# Side-chain preferences of a nanobody against a Myxococcia KOW domain-containing protein

A strand-borne phenylalanine, set among loops bearing histidines and acidic residues, marked the site studied on this KOW domain-containing protein from Myxococcia. The binder was a 118-residue nanobody. All structures and changes in binding were computed rather than measured in the laboratory.

Target sequence, possibly a single domain of the protein: MLTYTPSEKERLLSLCPFQIGERVKFKSGHDLAGKQGTITRIRPSHLIRDKLLIAVDVDDVEDDFENFGYAEHLDRIESKQPPVQTT

Starting nanobody: QVQLVESGGGLVRPGGSLRLSCAASGSIIHIYYMGWYRQAPGKQRELVARIFDNGNTEYADSVKGRFTISRDNAKNAVYLQMNSLKPEDTAVYYCNAKDMGSAVFRYWGQGTQVTVSS

Computed backbone of the complex, before any changes:
Amino acid sequence: MLTYTPSEKERLLSLCPFQIGERVKFKSGHDLAGKQGTITRIRPSHLIRDKLLIAVDVDDVEDDFENFGYAEHLDRIESKQPPVQTT
Amino acid sequence: QVQLVESGGGLVRPGGSLRLSCAASGSIIHIYYMGWYRQAPGKQRELVARIFDNGNTEYADSVKGRFTISRDNAKNAVYLQMNSLKPEDTAVYYCNAKDMGSAVFRYWGQGTQVTVSS
């Protein structure tokens, strides 16, 4: 089980492309591919060195357990819509 | 691929006990949690118990005090000790496991029948 110093945690968190509260969609490489949700927590992975576990409150799932993904498994969904309408 | 192999189901009288076992086979990666769900005919699948890699456990209220989940991380195995069984515990019990390797997947076993009847 991996552990991190406070400075390692701070550095890893500063590299995260996502923030708590953002809406995201799961990509391929995750069993929730196609599902959407809201990020609730971000923490360093105890399983894979130097990755972040991104907790997502997933819409319309039966299981109330917190679901995790890595950054490569997520797309921000709100950043893909507005620019077409303004120009 | 990871496969979950379940055993230990069967027929038992009310008040009896059963022990379910489930082991992950195939490409072994770090399993975050393992657990048991159950589904009776005409009902929704429900969580029975799960155990995380740090040893934390969750139980359905209906089984607290009667069922105990345990885990052998070296074997990637999970066990469910079911005591004081009741007819309402009759269901197909499914093992599941959450793999948190480079691909994140939740796996399910084929299910094992538990029947509590006179």

Numbering ran sequentially along each chain, without an antibody scheme. Initially, the binder's CDR1 and CDR2 lay against target His46, Leu47, Phe65 and Phe68, while CDR3 reached Gly29 to Asp31, Tyr70 and His73. Each design mutated the best sequence so far, termed the reference, and was compared with it.

## Design 1: R50K/G101V

R50K in CDR2 with G101V in CDR3 was expected to reduce affinity. Binder Arg50 had formed a salt bridge with target Asp63 and rested on Phe65, while binder Gly101 grazed Ile48 and Tyr70. Lysine keeps the charge but lacks arginine's flat, hydrogen-bonding head, and valine restricts the backbone. Either might have mattered, but the variant could not be placed reliably. The starting sequence remained the reference.

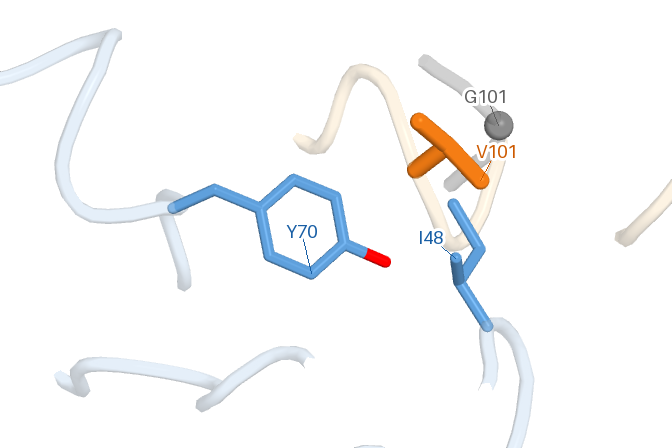
G101V near target Ile48 and Tyr70, overlaid on the reference pose, with the old side chain gray, the new one orange and target residues blue. Here and below, any dashes link polar atoms that lie close in one sampled model; some don't hold up in repeat predictions, and the text doesn't count them.

## Design 2: Y32L

With Y32L alone, in CDR1, the modelled interface improved. The tyrosine had lain against target His46, Phe65 and Phe68; the leucine met Leu53 and Phe68, suggesting that a smaller, nonpolar side chain suited this hydrophobic patch.

The pose also shifted. Binder Phe52 reached target Phe68, the binder's framework Leu47 met Phe65, and binder Arg50 hydrogen-bonded to the Glu66 backbone. Binder Met100 left Phe68, and the hydrogen bonds from binder Asp53 to the His46 side chain and from binder Ser102 to His73 were lost. This design became the reference.

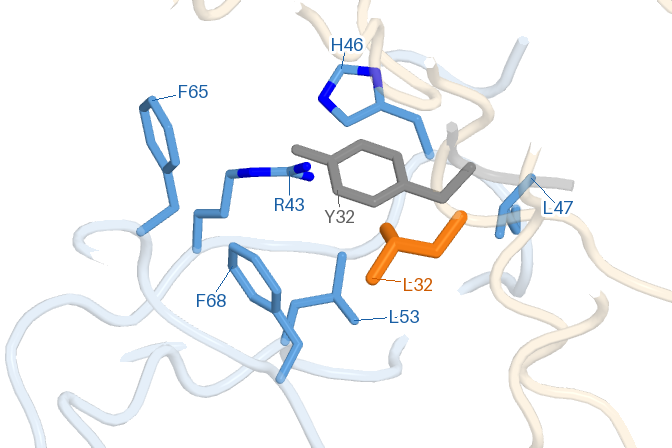
Y32L among target His46, Leu47, Leu53, Phe65 and Phe68.

## Design 3: R50G/F52P

The CDR2 pair R50G/F52P was strongly disfavored by the calculation. Glycine removed the side chain that had engaged target Phe65 and the Glu66 backbone, and proline replaced the ring that had touched Phe68. Both residues can also disrupt a strand, which may explain why no dependable pose emerged.

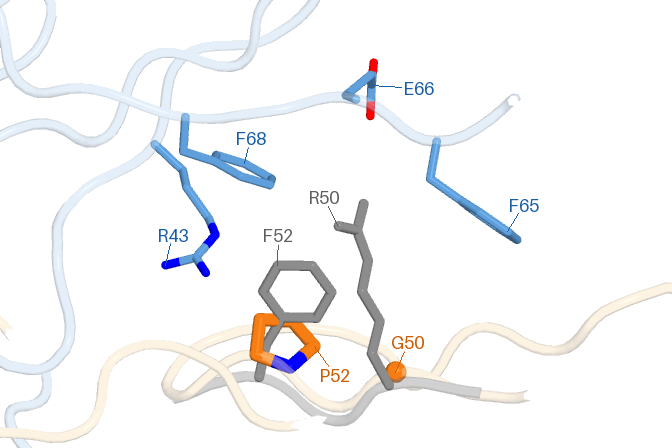
R50G/F52P overlaid on the reference pose, with target Phe65, Glu66 and Phe68.

## Design 4: R50S/D53K

Computed binding fell sharply with R50S/D53K, both in CDR2. In the reference, binder Asp53 formed a salt bridge with target Arg43, bonded to the His46 backbone and touched His46 and Leu47. Lysine would bring a like charge toward Arg43, while serine at 50 was probably too short to reach Glu66. The resulting pose was uncertain, and the two effects could not be separated.

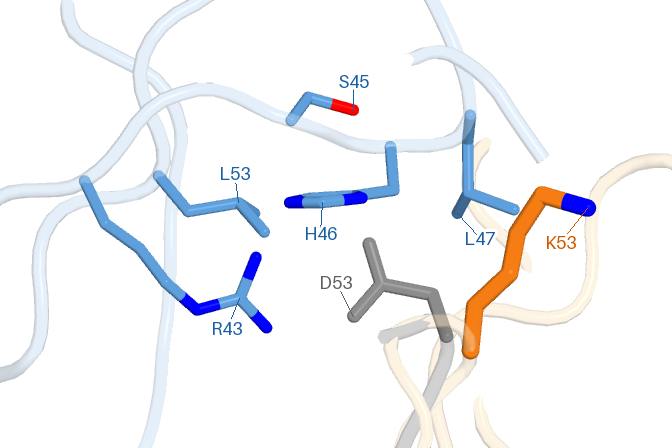
D53K overlaid on the reference pose, near target Arg43, His46 and Leu47.

## Design 5: L32V/D53S

Combining L32V with D53S was computed to be highly unfavorable. Valine, shorter than leucine, may have fallen short of target Leu53 and Phe68, and serine could not keep the salt bridge to target Arg43. With no trustworthy pose, both explanations remained conjectures.

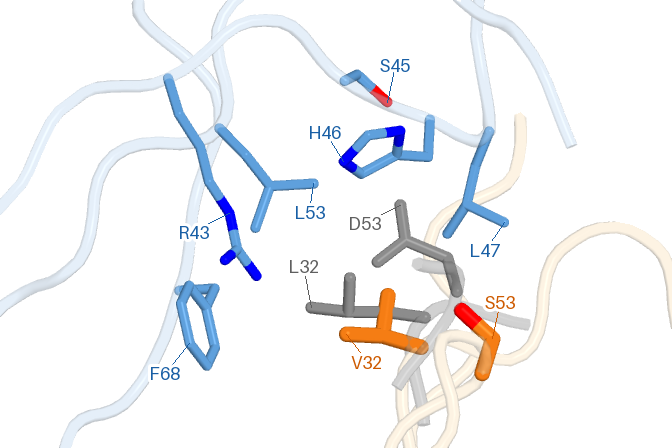
L32V/D53S with target Arg43, His46, Leu53 and Phe68.

## Design 6: N54L/F105L

N54L in CDR2 with F105L in CDR3 was expected to enhance affinity greatly. Binder Asn54 had touched target His46, and leucine extended this contact to Met1, a plausible partner for a nonpolar side chain. Position 105 only brushed target Asp31, before and after.

Elsewhere, binder Leu32 gained target Leu47 and binder Tyr33 gained Phe68. Binder Asp53 gave up target Arg43, Leu47 and the His46 backbone for a hydrogen bond to the His46 side chain. The contacts pointed toward position 54, although neither mutation was tested alone. Both entered the new reference.

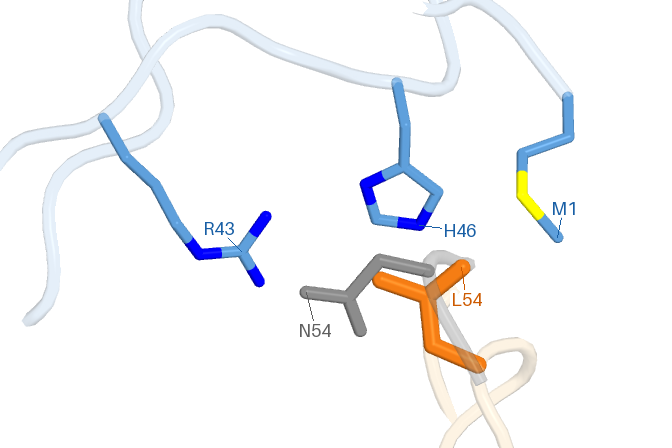
N54L beside target Met1, Arg43 and His46.

## Design 7: F52Y/L105S

The modelled interface deteriorated with F52Y/L105S. Tyrosine at 52 still lay on target Phe68, and serine at 105 remained marginal to Asp31. Binder Tyr37 and Arg50 gained polar contacts with target Asp64, but binder Asp53 lost His46. That loss may have outweighed the gains, though the contacts did not reveal which mutation caused it. Design 6 stayed the reference.

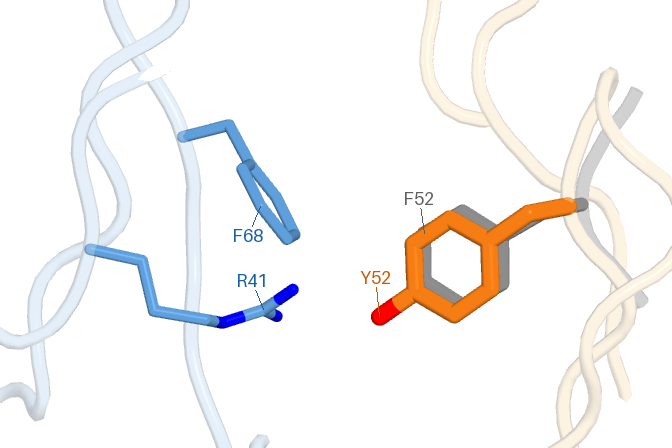
F52Y with target Arg41 and Phe68.

## Design 8: L32F/L54D

L32F/L54D lowered computed binding substantially. Phenylalanine at 32 kept target Leu53 and Phe68 but lost Leu47, and aspartate at 54 kept His46 but lost Met1. Binder Tyr33 and Asp53 also parted from Phe68 and His46, respectively. A rigid ring at one position and a charge at the other seemed to have loosened the hydrophobic packing.

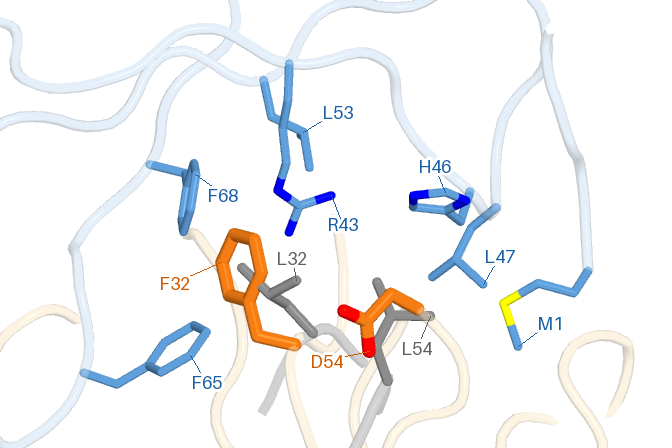
L32F/L54D with target Met1, His46, Leu47, Leu53 and Phe68.

## Design 9: L32Y/R50Q

The calculation heavily disfavored L32Y/R50Q. Restoring tyrosine put a bulky, polar-tipped ring where leucine had fitted against target Leu47, Leu53 and Phe68. Glutamine, shorter than arginine and uncharged, may have missed the Glu66 backbone. No reliable arrangement was found, although tyrosine had been compatible with the starting pose.

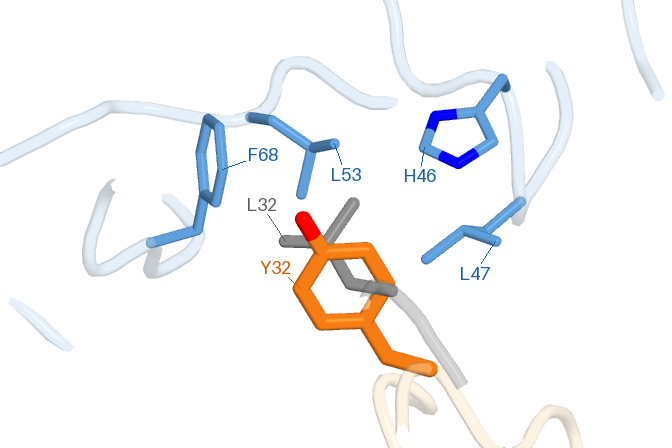
L32Y with target His46, Leu47, Leu53 and Phe68.

## Design 10: L32Y/G101L

Pairing L32Y with G101L was expected to reduce affinity severely. The tyrosine again replaced the leucine on the target's hydrophobic patch, and binder position 101 acquired a large side chain near target Ile48 and Tyr70. Crowding at either site was possible, but the pose was too uncertain to tell.

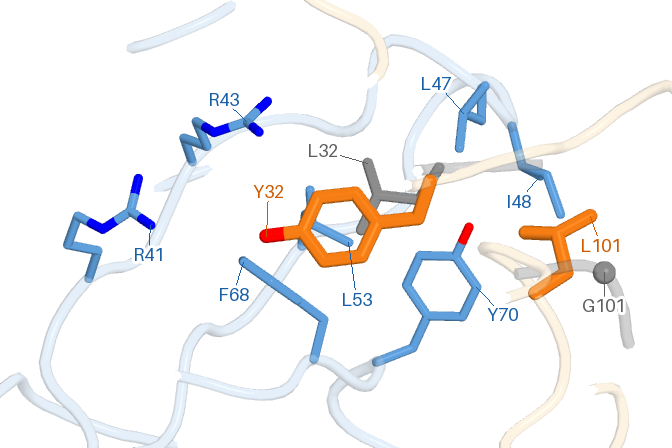
L32Y/G101L overlaid on the reference pose, with target Leu47, Ile48, Leu53, Phe68 and Tyr70.

## Design 11: E58N

E58N, in CDR2, left computed binding essentially unchanged. Asparagine touched target Phe65 as glutamate had, so the charge appeared dispensable. A new hydrogen bond between binder Gln44 and target Glu62 brought no evident benefit, and the reference kept Glu58.

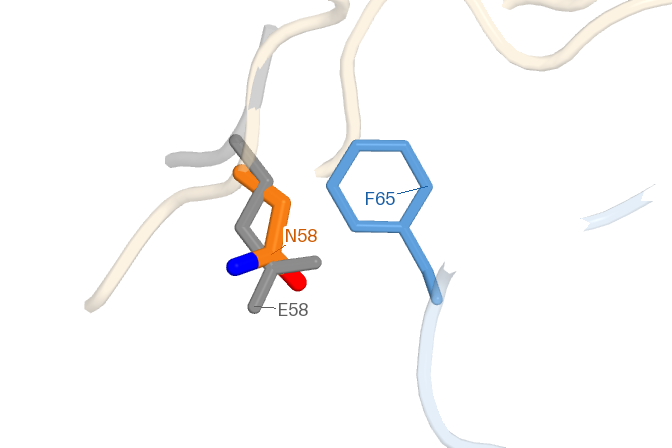
E58N beside target Phe65.

## Design 12: L32T/D53Q

With L32T/D53Q, the modelled interface deteriorated markedly. Threonine offered less reach and less nonpolar surface to target Leu47, Leu53 and Phe68. Glutamine lengthened and neutralized the side chain that had bonded to target His46. Neither effect could be confirmed, as the binder found no convincing position.

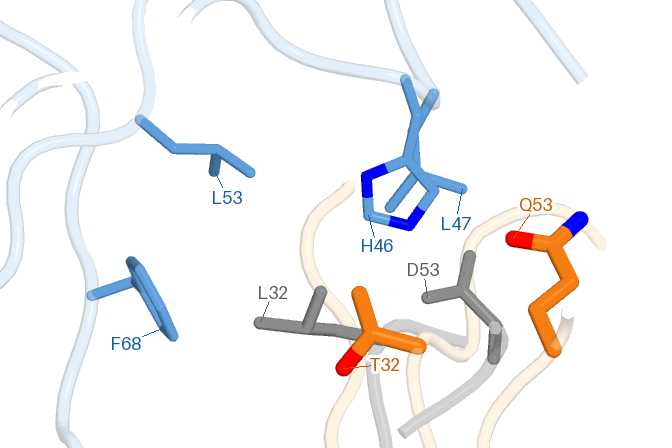
L32T/D53Q with target His46, Leu47, Leu53 and Phe68.

## Design 13: R50H/R106L

R50H in CDR2 with R106L in CDR3 was computed to be very unfavorable. Histidine probably lacked the reach for the target's Glu66 backbone, and leucine could not reproduce the salt bridge between binder Arg106 and target Asp31. The predicted placement was unreliable, leaving each mutation's share unknown.

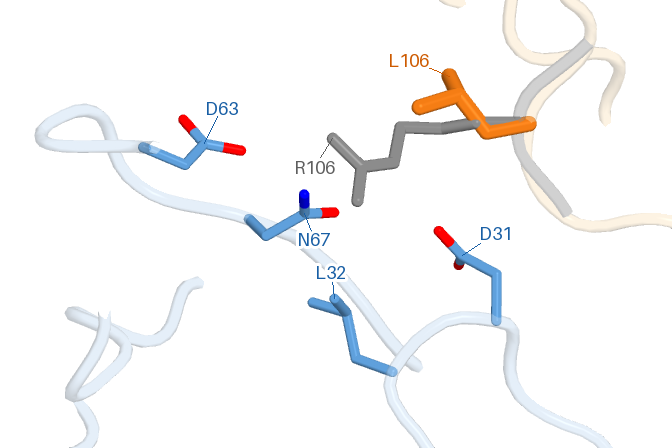
R106L overlaid on the reference pose, near target Asp31, Asp63 and Asn67.

## Design 14: I29L/G101Y

Computed binding went far down with I29L in CDR1 and G101Y in CDR3. Binder Ile29 had only skimmed target Leu47, and Gly101 only Ile48 and Tyr70, so these contacts explained little. No credible pose resulted. Tyrosine was the more drastic change and may have cost CDR3 space or flexibility.

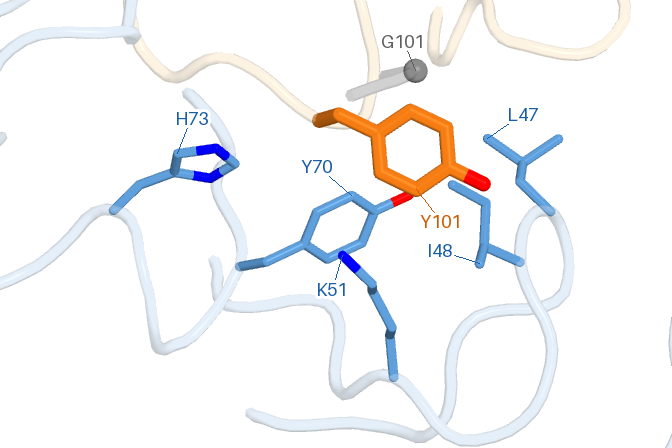
G101Y overlaid on the reference pose, near target Ile48, Tyr70 and His73.

## Design 15: D53S

D53S alone was computed to be about neutral. Serine preserved the hydrogen bond to target His46 despite losing the packing against it, suggesting that a small polar group sufficed. This cast suspicion on L32V in design 5, although Asp53 had then been paired with target Arg43. The reference retained aspartate.

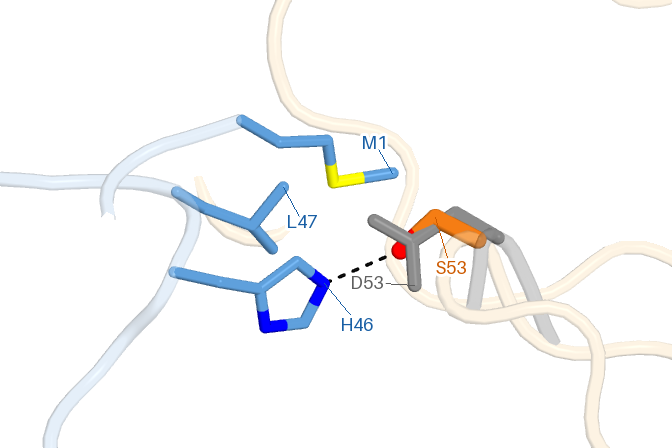
D53S with target Met1, His46 and Leu47.

## Design 16: D99H/R106S

The CDR3 pair D99H/R106S was favored by the calculation. Position 99 made no persistent target contact as either residue. Serine at 106 replaced arginine's salt bridge to target Asp31 with side-chain and backbone hydrogen bonds, so a positive charge was apparently unnecessary there.

Binder Asp53 left target His46 and returned to Arg43 and Leu47, binder Ser102 regained its backbone hydrogen bond to His73, and binder Lys98 lost a hydrogen bond to Asn67. An indirect effect of His99 on the loop could not be excluded. Both mutations were carried into the new reference.

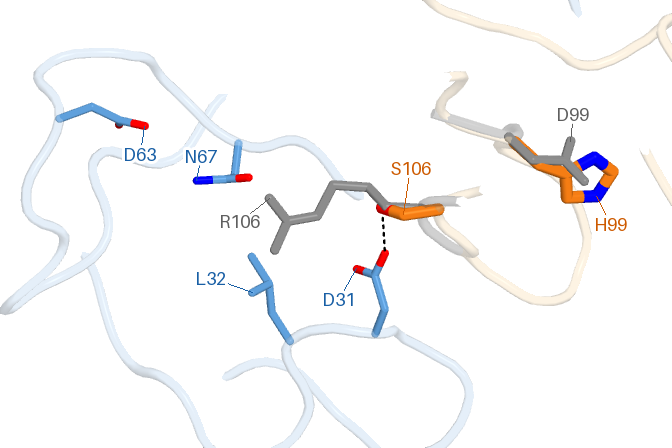
D99H/R106S with target Asp31, Asp63 and Asn67.

## Design 17: L32W/L105P

L32W/L105P was expected to reduce affinity greatly. Tryptophan may have been too large for the space by target Leu47, Leu53 and Phe68. Position 105 scarcely met the target, but proline could have distorted the backbone beside binder Val104, which bonded to target Gly29 and Asp31. The pose was left unresolved.

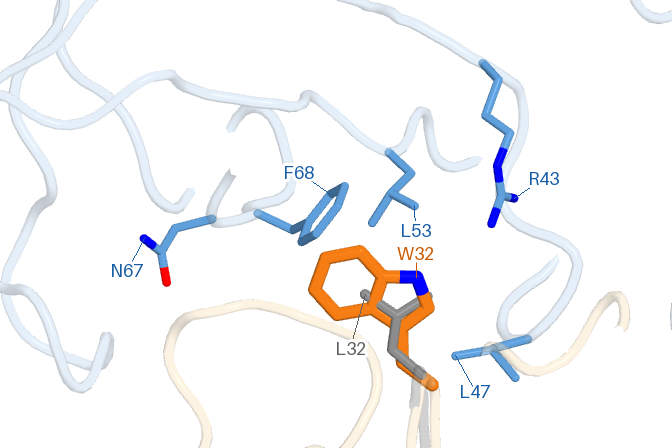
L32W overlaid on the reference pose, with target Leu47, Leu53 and Phe68.

## Design 18: D53R/G101A

The calculation strongly disfavored D53R/G101A. Arginine at 53 would face target Arg43, turning a salt bridge into likely repulsion. Alanine added only a methyl group near target Ile48, Tyr70 and His73, but might have constrained CDR3. No secure pose was available to distinguish these causes, and the reference stood.

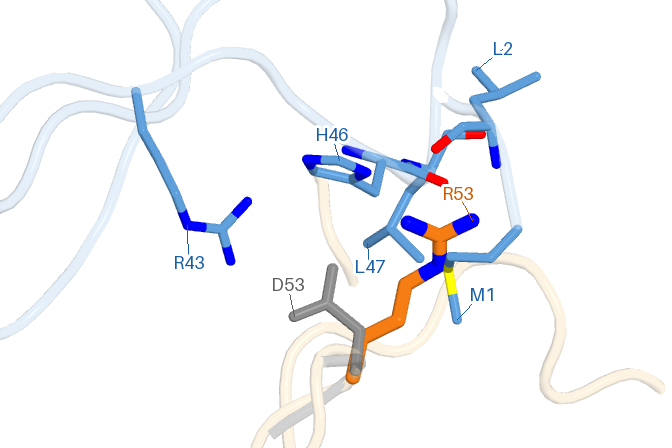
D53R overlaid on the reference pose, near target Arg43, His46 and Leu47.

## What the predictions favored

Design 16, carrying Y32L/N54L/D99H/F105L/R106S, was the best overall. Its interface was modelled with confidence, and its predicted binding was far better than that of the starting nanobody.

Final nanobody: QVQLVESGGGLVRPGGSLRLSCAASGSIIHILYMGWYRQAPGKQRELVARIFDLGNTEYADSVKGRFTISRDNAKNAVYLQMNSLKPEDTAVYYCNAKHMGSAVLSYWGQGTQVTVSS

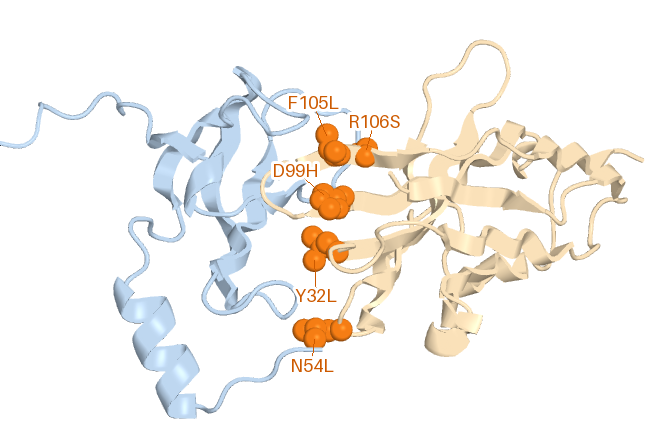
The final complex, with the target pale blue, the binder pale orange and side chains that differ from the start as orange spheres.

The predictions favored nonpolar packing around target Phe68, supplied by binder Leu32, Tyr33, Phe52 and Met100. Leucine at 32, which also reached target Leu47 and Leu53, was the only mutation shown to help in isolation. Every design replacing it with a smaller or aromatic residue fared much worse, though always alongside another mutation. Leucine also appeared to suit position 54, against target His46.

Around this patch, the calculations favored arginine at binder position 50 for the target's Glu66 backbone, and a small polar residue at 53, either aspartate for Arg43 or His46, or serine for His46. In CDR3, binder Lys98 and Ser106 engaged target Asp31, while Met100, Ser102 and Val104 made backbone hydrogen bonds with Tyr70, His73, Gly29 and Asp31. Position 58 tolerated the loss of its charge.

On the evidence of paired mutations, the predictions argued against a positive charge at binder position 53, aspartate at 54, proline at 52 or 105, and any of the tested replacements for Arg50 or Gly101.